# Redesigning a minibinder against a TIGR01244 family phosphatase

The target, a TIGR01244 family phosphatase from Pseudomonadota: MDIRRLTATLSVAPQVQAEDMAELAALGFKTVICNRPDGEDAGQPSADAVRDAALAAGLAYHHQPVISGGVTEDDGVAFGELMSQVEKPVLAYCRTGTRCTALWAISQAESQPAQDILDTALEAGYQLEGLRPLLQRRAGR

The starting binder, 77 residues long: SANLTPEERARVEAEARYYQPLFKKFLKENPEELKSPEGRQAIKDEFERFLDSQGVTQPELRKMVEDYMGMMLVFSQ

The two are predicted to dock like this:
């Protein structure tokens, strides 16, 4: 697994497998969030298969898919709302971790400067410069 | 910019909605380029040249389309 710590309570990763859930539980994670729709790539495990394994390992599981190319700002707000409700620390995953990180970034736009959000993402390995105008616009709300 | 009336902004938004599906289609046609930062930049540059060819030079319209493109390239990963 390629786990990238974003904050004290949130880490992101590329696609995880059902067999990874026991290791995530052993590492101290409490909740898994999937931001990936089923059927994006051949060989992709279904969200249900990963959910079953997460539950068997004692982890909570939430499927909040964001279609590649279909994202809205409301998706980021919904991600932030879910984060406020679940047990931490959280592991969120999608294909590469980029969508999860971008949703987190949108959720933070009203609480910290866009540059700090982009720097945090970059330190975790995610370049989100394309979101800067959106983050700045939300910060002005 | 911030100087647009609500009516002018609605018109700009309507024109942007013409170009947004064209960019979505362009992404679908170039899946290998989406895999690298260089390819994503090349996609952005090429669609900006397309906007130039269509006469999309009004600053608020251009910015709205380009902001959409930036967001879409992030979420295409």
């Amino acid at each position: 697994m390629d786990i990238r710590r974003l904050t004290a309570t949130l880490s992101v990763a590329p696609q995880v497998q059902a067999e990874d859930m026991a290791e995530l539980a052993a590492l101290g994670f409490k909740t898994v969030i999937c931001n990936r729709p089923d059927g994006e790539d051949a060989g992709q495990p279904s969200a249900d298969a990963v959910r079953d394994a997460a539950l068997a390992a004692g982890l909570a599981y939430h499927h909040q898919p964001v279609i590649s190319g279909g994202v809205t700002e409301d998706d980021g707000v919904a991600f932030g709302e879910l984060m406020s409700q679940v047990e931490k620390p959280v592991l969120a995953y999608c294909r590469t971790g980029t969508r999860c990180t971008a949703l987190w970034a949108i959720s933070q736009a009203e609480s910290q400067p866009a540059q700090d959000i982009l720097d945090t993402a970059l330190e975790a390995g995610y370049q989100l410069e394309g979101l800067r105008p959106l983050l700045q616009r939300r910060a002005g709300r | 910019s911030a100087n647009l009336t609500p009516e002018e902004r609605a018109r700009v938004e309507a024109e942007a909605r013409y170009y947004q599906p064209l960019f979505k289609k362009f992404l679908k046609e170039n899946p290998e380029e989406l895999k690298s930062p260089e390819g994503r930049q090349a996609i952005k540059d090429e669609f900006e040249r397309f906007l130039d060819s269509q006469g999309v030079t009004q600053p608020e319209l251009r910015k709205m389309v380009e902001d959409y493109m930036g967001m879409m390239l992030v979420f295409s990963q």

The site combined a nonpolar patch on the target (Val71, Ala102, Leu103, Ile106, Leu128, Leu131, Leu134) with the Ser68–Gly69 loop and a polar stretch at Arg95 and Thr98. The binder met it mainly through helix 3 and its terminal residue, Gln77. All structures and binding outcomes here came from computation, not measurement. Each step mutated the parent, the best design up to that point.

## Step 1: Val74Ile/Gln77Ile

Binder Val74 lay against target Leu128, Gly130 and Leu131, while the Gln77 backbone hydrogen-bonded to target Arg95. The variant was predicted to bind far worse and had no reliable pose. Crowding at 74 or lost polarity at 77 could have been responsible.

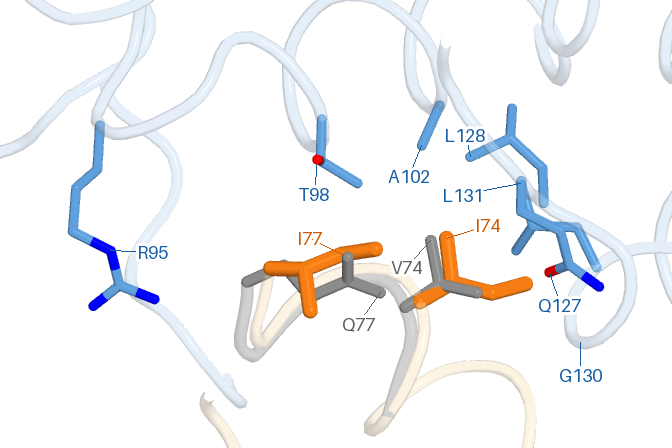
Val74Ile/Gln77Ile overlaid on the parent's pose near target Arg95, Thr98 and Leu131, with old side chains gray, new ones orange and target residues blue. These views use one predicted model apiece and draw its polar contacts as dashes; only those that persist from model to model count as bonds in the text.

## Step 2: Lys24Phe/Val74Thr

Lys24, in binder helix 1, grazed target Gly69; Val74 rested on the nonpolar patch. The result was a far poorer predicted binder, with no dependable pose. Threonine has valine's shape, but its hydroxyl may have suited the neighboring leucines badly, and the ring at 24 may also have interfered.

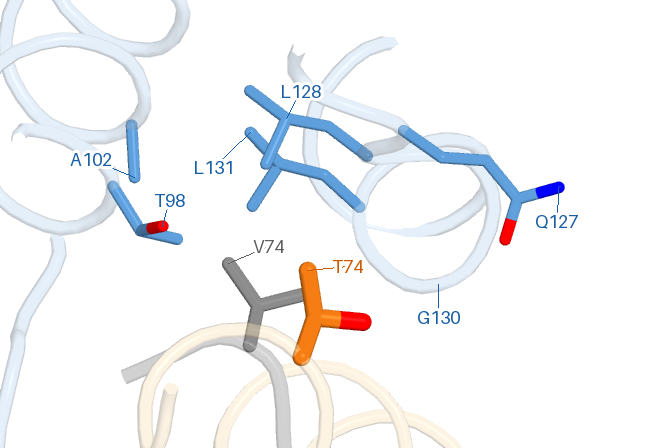
Val74Thr near target Leu128, Gly130 and Leu131.

## Step 3: Phe75Ile/Gln77Arg

Binder Phe75 sat in a pocket lined by target Val71, Arg99, Ala102, Leu103, Ile106 and Leu131, and Gln77 touched Thr98. This pair was predicted to bind far worse, without a credible pose. Isoleucine probably underfilled the pocket, while arginine may have been repelled by the target's arginines.

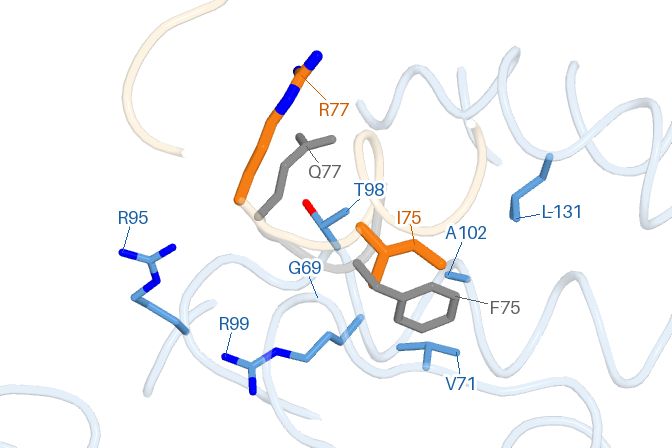
Phe75Ile/Gln77Arg near target Val71, Arg95, Thr98 and Arg99.

## Step 4: Pro31Arg/Met64Ala

Neither Pro31, in a binder loop, nor Met64, in helix 3, had a lasting target contact. The variant was predicted to bind better and became the parent. The new residues also stayed clear, but binder Lys35 now touched target Arg95 and Met72 reached Val71, while Phe75 lost a backbone hydrogen bond to Ser68. Any benefit was probably indirect.

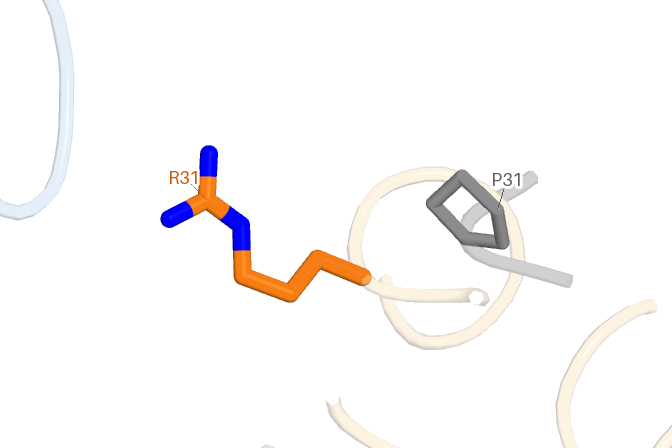
Pro31Arg, with no target residue close enough to draw.

## Step 5: Leu4Met/Pro21Ala

Binder Leu4, in a loop, and Pro21, in helix 1, both lay off the interface. A better predicted binder resulted, and both mutations were kept. Contacts did not explain this: the only addition put binder Arg40 near the like-charged target Arg95. Replacing proline may have steadied the helix.

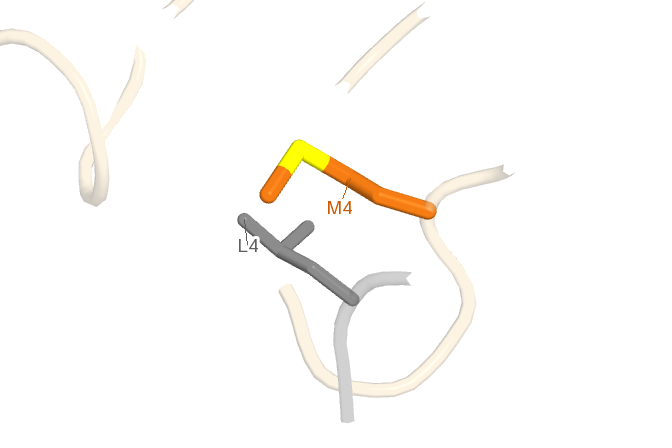
Leu4Met, with the old binder overlaid on the new pose and no target residue nearby.

## Step 6: Lys35Arg/Phe75Arg/Gln77Met

The binder's loop residue Lys35 formed a salt bridge with target Asp41, Phe75 filled the pocket, and Gln77 hydrogen-bonded to target Arg95, Thr96 and Thr98. The triple mutant was predicted to bind far worse and lacked a reliable pose. Burying a charge at 75 was a plausible cause, though not an isolated one.

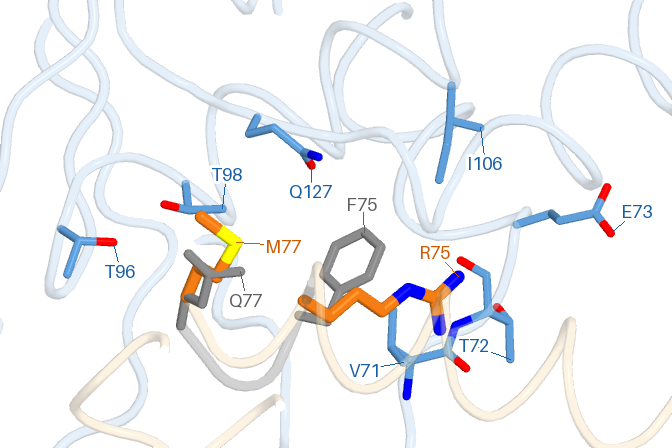
Phe75Arg/Gln77Met overlaid on the parent's pose near target Val71, Thr98 and Ile106.

## Step 7: Asp67Glu/Met72Phe

In binder helix 3, Asp67 touched target Pro133, and Met72 lay on Gly69 and Val71. Together the mutations made a poorer predicted binder. Glu67 formed a salt bridge with target Arg137 but approached the acidic Glu73, Phe72 exchanged target Val71 for Ser68, and the binder's Lys35 bridge disappeared. The new ion pair apparently did not repay these shifts.

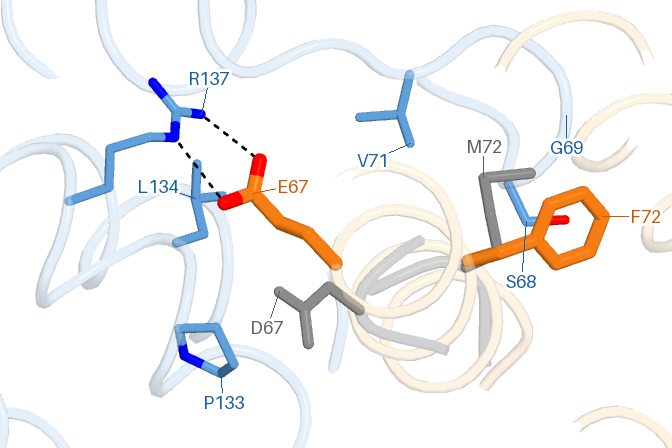
Asp67Glu/Met72Phe near target Gly69, Val71, Pro133 and Arg137.

## Step 8: Lys28Glu

Lys28, in binder helix 1, made no persistent target contact. Predicted binding was essentially unchanged, and the parent was retained. Glu28 also stayed clear, which probably explained why reversing the charge mattered little.

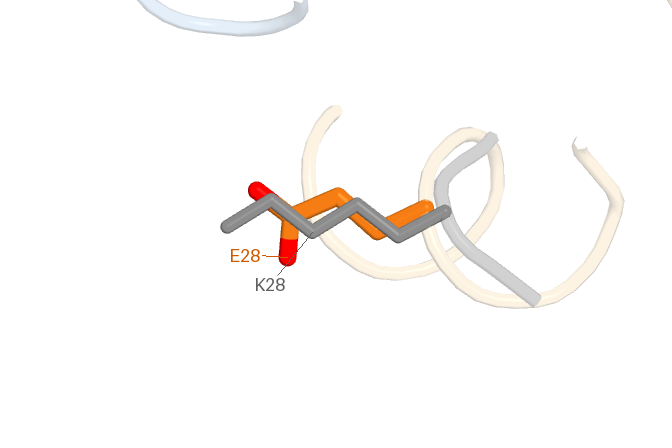
Lys28Glu, with no target residue within drawing range.

## Step 9: Gly70Asp/Met71Gln

Binder Gly70 skimmed target Gly130, and Met71 covered Leu131 and Leu134. The variant was predicted to bind worse. Asp70 added no contact, Gln71 kept only Leu131, and binder Phe75 slipped away from target Val66, Arg99 and Leu103. Polar groups probably fitted this leucine surface poorly.

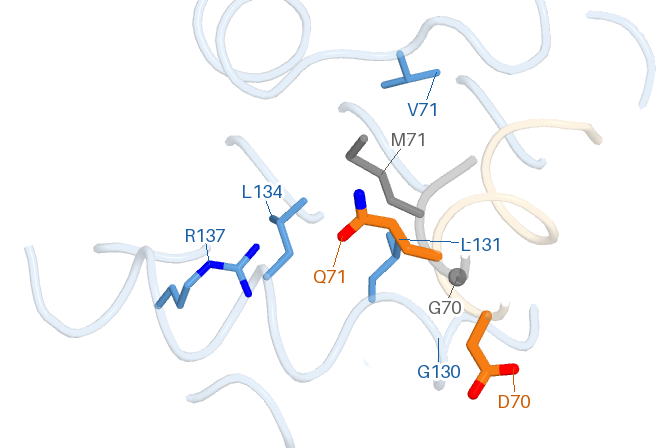
Met71Gln/Gly70Asp near target Gly130, Leu131 and Leu134.

## Step 10: Arg31Pro/Phe75Leu

Binder Arg31 brushed target Glu40, while Phe75 occupied the pocket. This design was a poorer predicted binder. Pro31 made no steady contact; Leu75 gained a backbone hydrogen bond to target Gly69 but packed only against Val71 and Leu131. Leucine seemed too small, although the restored proline may have contributed.

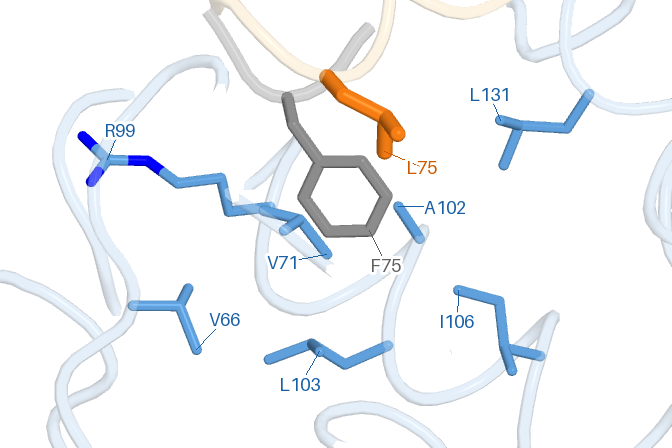
Phe75Leu among target Val71, Ala102, Leu103, Ile106 and Leu131.

## Step 11: Lys35Glu/Lys63Val

Binder Lys35 paired with target Asp41 and leaned on Arg95; Lys63, in helix 3, only grazed Pro133. The variant was predicted to bind far worse. Glu35 formed a salt bridge with target Arg95 instead, and Val63 had no stable contact. The two bridges may not have been interchangeable, but the contacts hardly explained so large a loss.

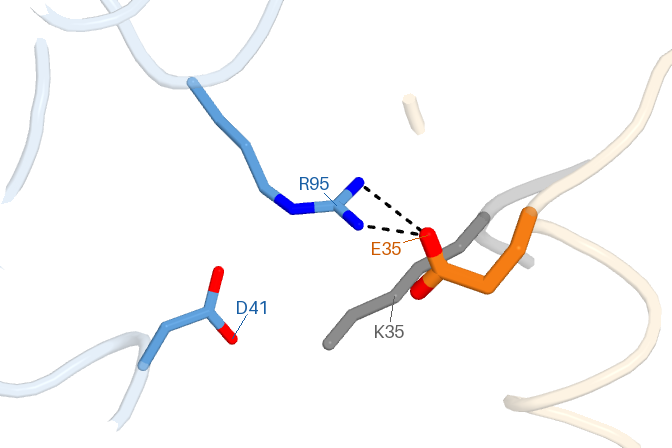
Lys35Glu beside target Asp41 and Arg95.

## Step 12: Lys25Arg

Binder Lys25, in helix 1, had no regular target partner. The mutant was predicted to bind about equally well and was not kept. Arg25 preserved the charge and likewise stayed off the interface.

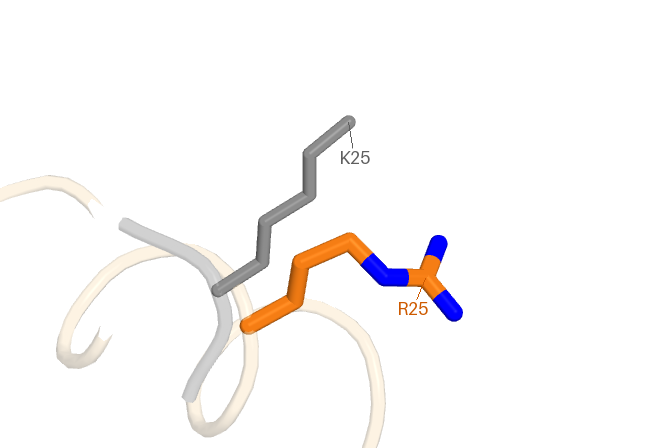
Lys25Arg, with no target residue near enough to show.

## Step 13: Leu34Trp/Phe75Met

The binder's loop residue Leu34 lightly touched target Arg95, and Phe75 sat in the pocket. A far poorer predicted binder emerged. Trp34 merely brushed target Ser68 and Arg95. Met75, like leucine, packed only on target Val71 and Leu131, suggesting that nonpolar character could not replace the ring's shape, though tryptophan may have shared the blame.

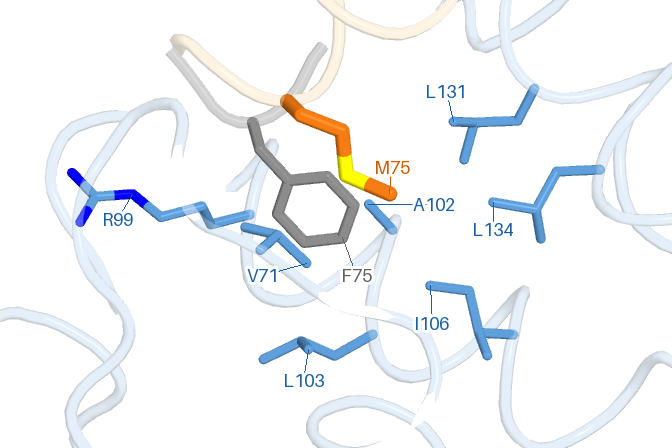
Phe75Met among target Val71, Arg99, Leu103 and Leu131.

## Step 14: Gln20Met/Phe26Leu/Lys28Glu

None of these residues in binder helix 1 held a steady target contact. The combination was predicted to bind better and became the parent. The replacements made no contacts to explain this, and binder Phe75 even lost target Leu131. Since Lys28Glu alone had been neutral, the gain probably required at least one of the other mutations.

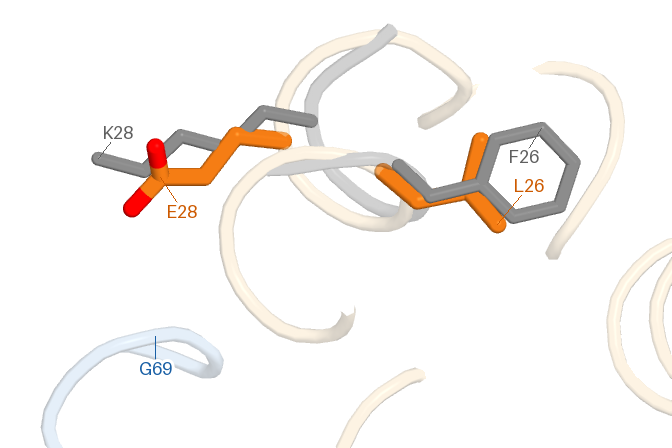
Lys28Glu and Phe26Leu, with target Gly69.

## Step 15: Lys24Leu/Glu32Val

Binder Lys24 now hydrogen-bonded to the backbone of target Gly69, and the loop residue Glu32 lay near the like-charged target Asp41. The mutant was predicted to bind far worse. Leu24 still touched Gly69 but could not make that bond, and binder Met72 lost the target loop. Relieving repulsion with Val32 apparently did not compensate.

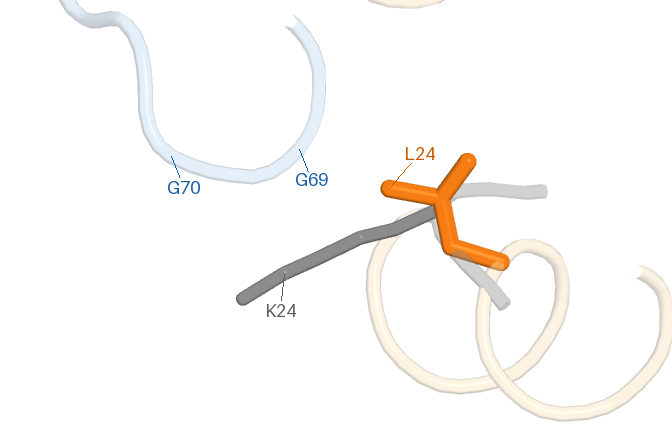
Lys24Leu beside target Gly69 and Gly70.

## Step 16: Asp67Ile/Gln77Tyr

Binder Asp67 rested on target Pro133, and Gln77 touched Thr98 while its backbone bonded to Arg95 and Thr96. This variant was a far poorer predicted binder. Ile67 extended its packing to target Leu134 and Arg137, but Tyr77 lost the backbone bonds, as if its bulk had displaced the terminus. Binder Lys24 also lost its bond to target Gly69.

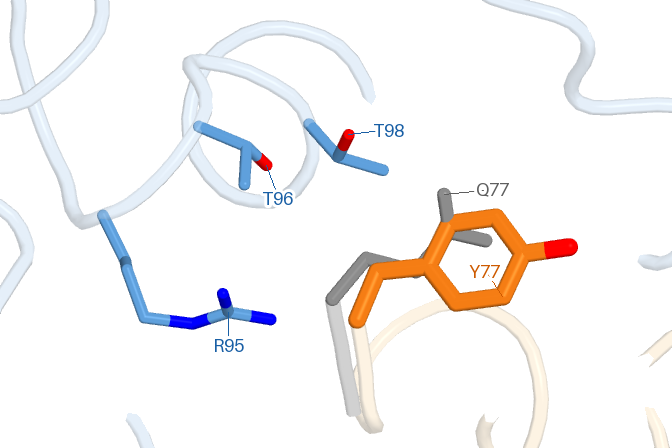
Gln77Tyr near target Arg95, Thr96 and Thr98.

## Step 17: Lys24Thr/Ser76Leu

Binder Lys24 bonded to target Gly69, while Ser76, in helix 3, skirted Ser68 and Arg95. The pair was predicted to bind far worse. Thr24 lost contact, probably being too short. Leu76 lay on target Gly69 and made a backbone hydrogen bond to Ser68, but binder Met72 left target Val71, so either mutation may have disturbed the fit.

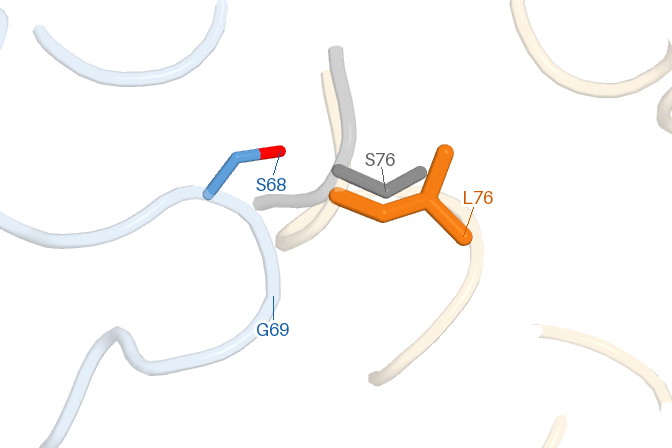
Ser76Leu beside target Ser68 and Gly69.

## Step 18: Met72Gln

Binder Met72 lay against target Gly69 and Val71. The mutant was a better predicted binder and became the parent. Gln72 hydrogen-bonded to the backbone of both residues. Binder Tyr68 also bonded to Gly69 as Lys24 gave up its bond, and Leu27 reached target Ser68. The amide probably satisfied exposed backbone groups that methionine and phenylalanine could only cover.

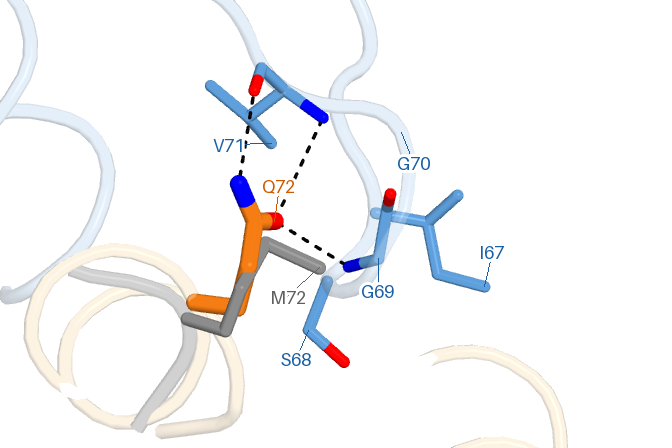
Met72Gln against the target loop from Ile67 to Val71.

## Step 19: Lys24Arg

Binder Lys24 still rested on target Gly69. Predicted binding stayed about the same, and lysine was retained. Arg24 kept the contact, suggesting that either long, basic side chain served.

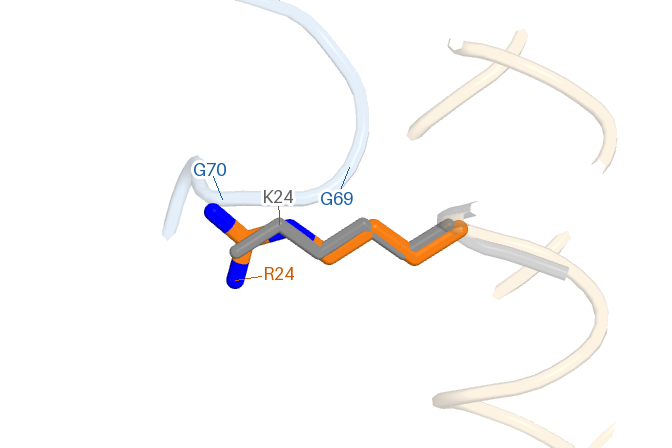
Lys24Arg beside target Gly69 and Gly70.

## The final design

The best design came from step 18: SANMTPEERARVEAEARYYMALFKKLLEENREELKSPEGRQAIKDEFERFLDSQGVTQPELRKAVEDYMGMQLVFSQ

It carried Leu4Met/Gln20Met/Pro21Ala/Phe26Leu/Lys28Glu/Pro31Arg/Met64Ala/Met72Gln and was predicted to bind far better than the start, with a confidently modelled interface.

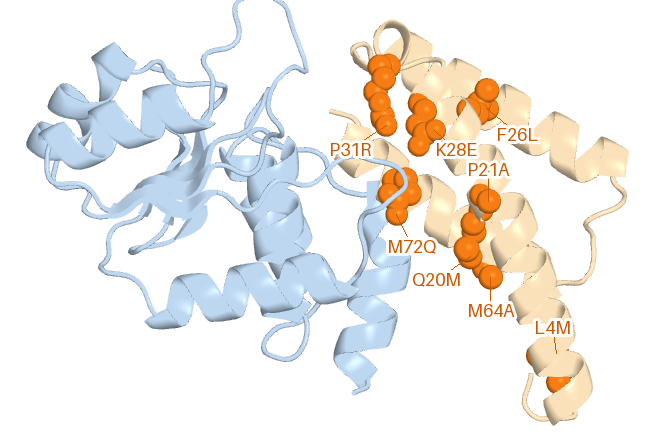
The final complex, with the target pale blue, the binder pale orange and side chains that differ from the start as orange spheres.

## What the target wanted

The predictions favored a nonpolar center on binder helix 3: phenylalanine at 75 for the pocket around target Ala102, Leu103 and Ile106, with Val74 and Met71 on the adjacent leucines. Around it they favored polar partners: Gln72 and Tyr68 for the backbone of the target's Gly69 loop, lysine or arginine at binder position 24, Lys35 opposite target Asp41, and Gln77 beside target Thr98.

They disfavored aliphatic or charged replacements at binder position 75, polar ones at 71 and 74, uncharged ones at 24, and every replacement tried for Asp67, Lys35 and Gln77. Those mutations all came in combinations, so their individual costs remained uncertain. The one isolated gain, Met72Gln, supported offering hydrogen bonds to exposed target backbone, while the other gains arose from residues outside the interface.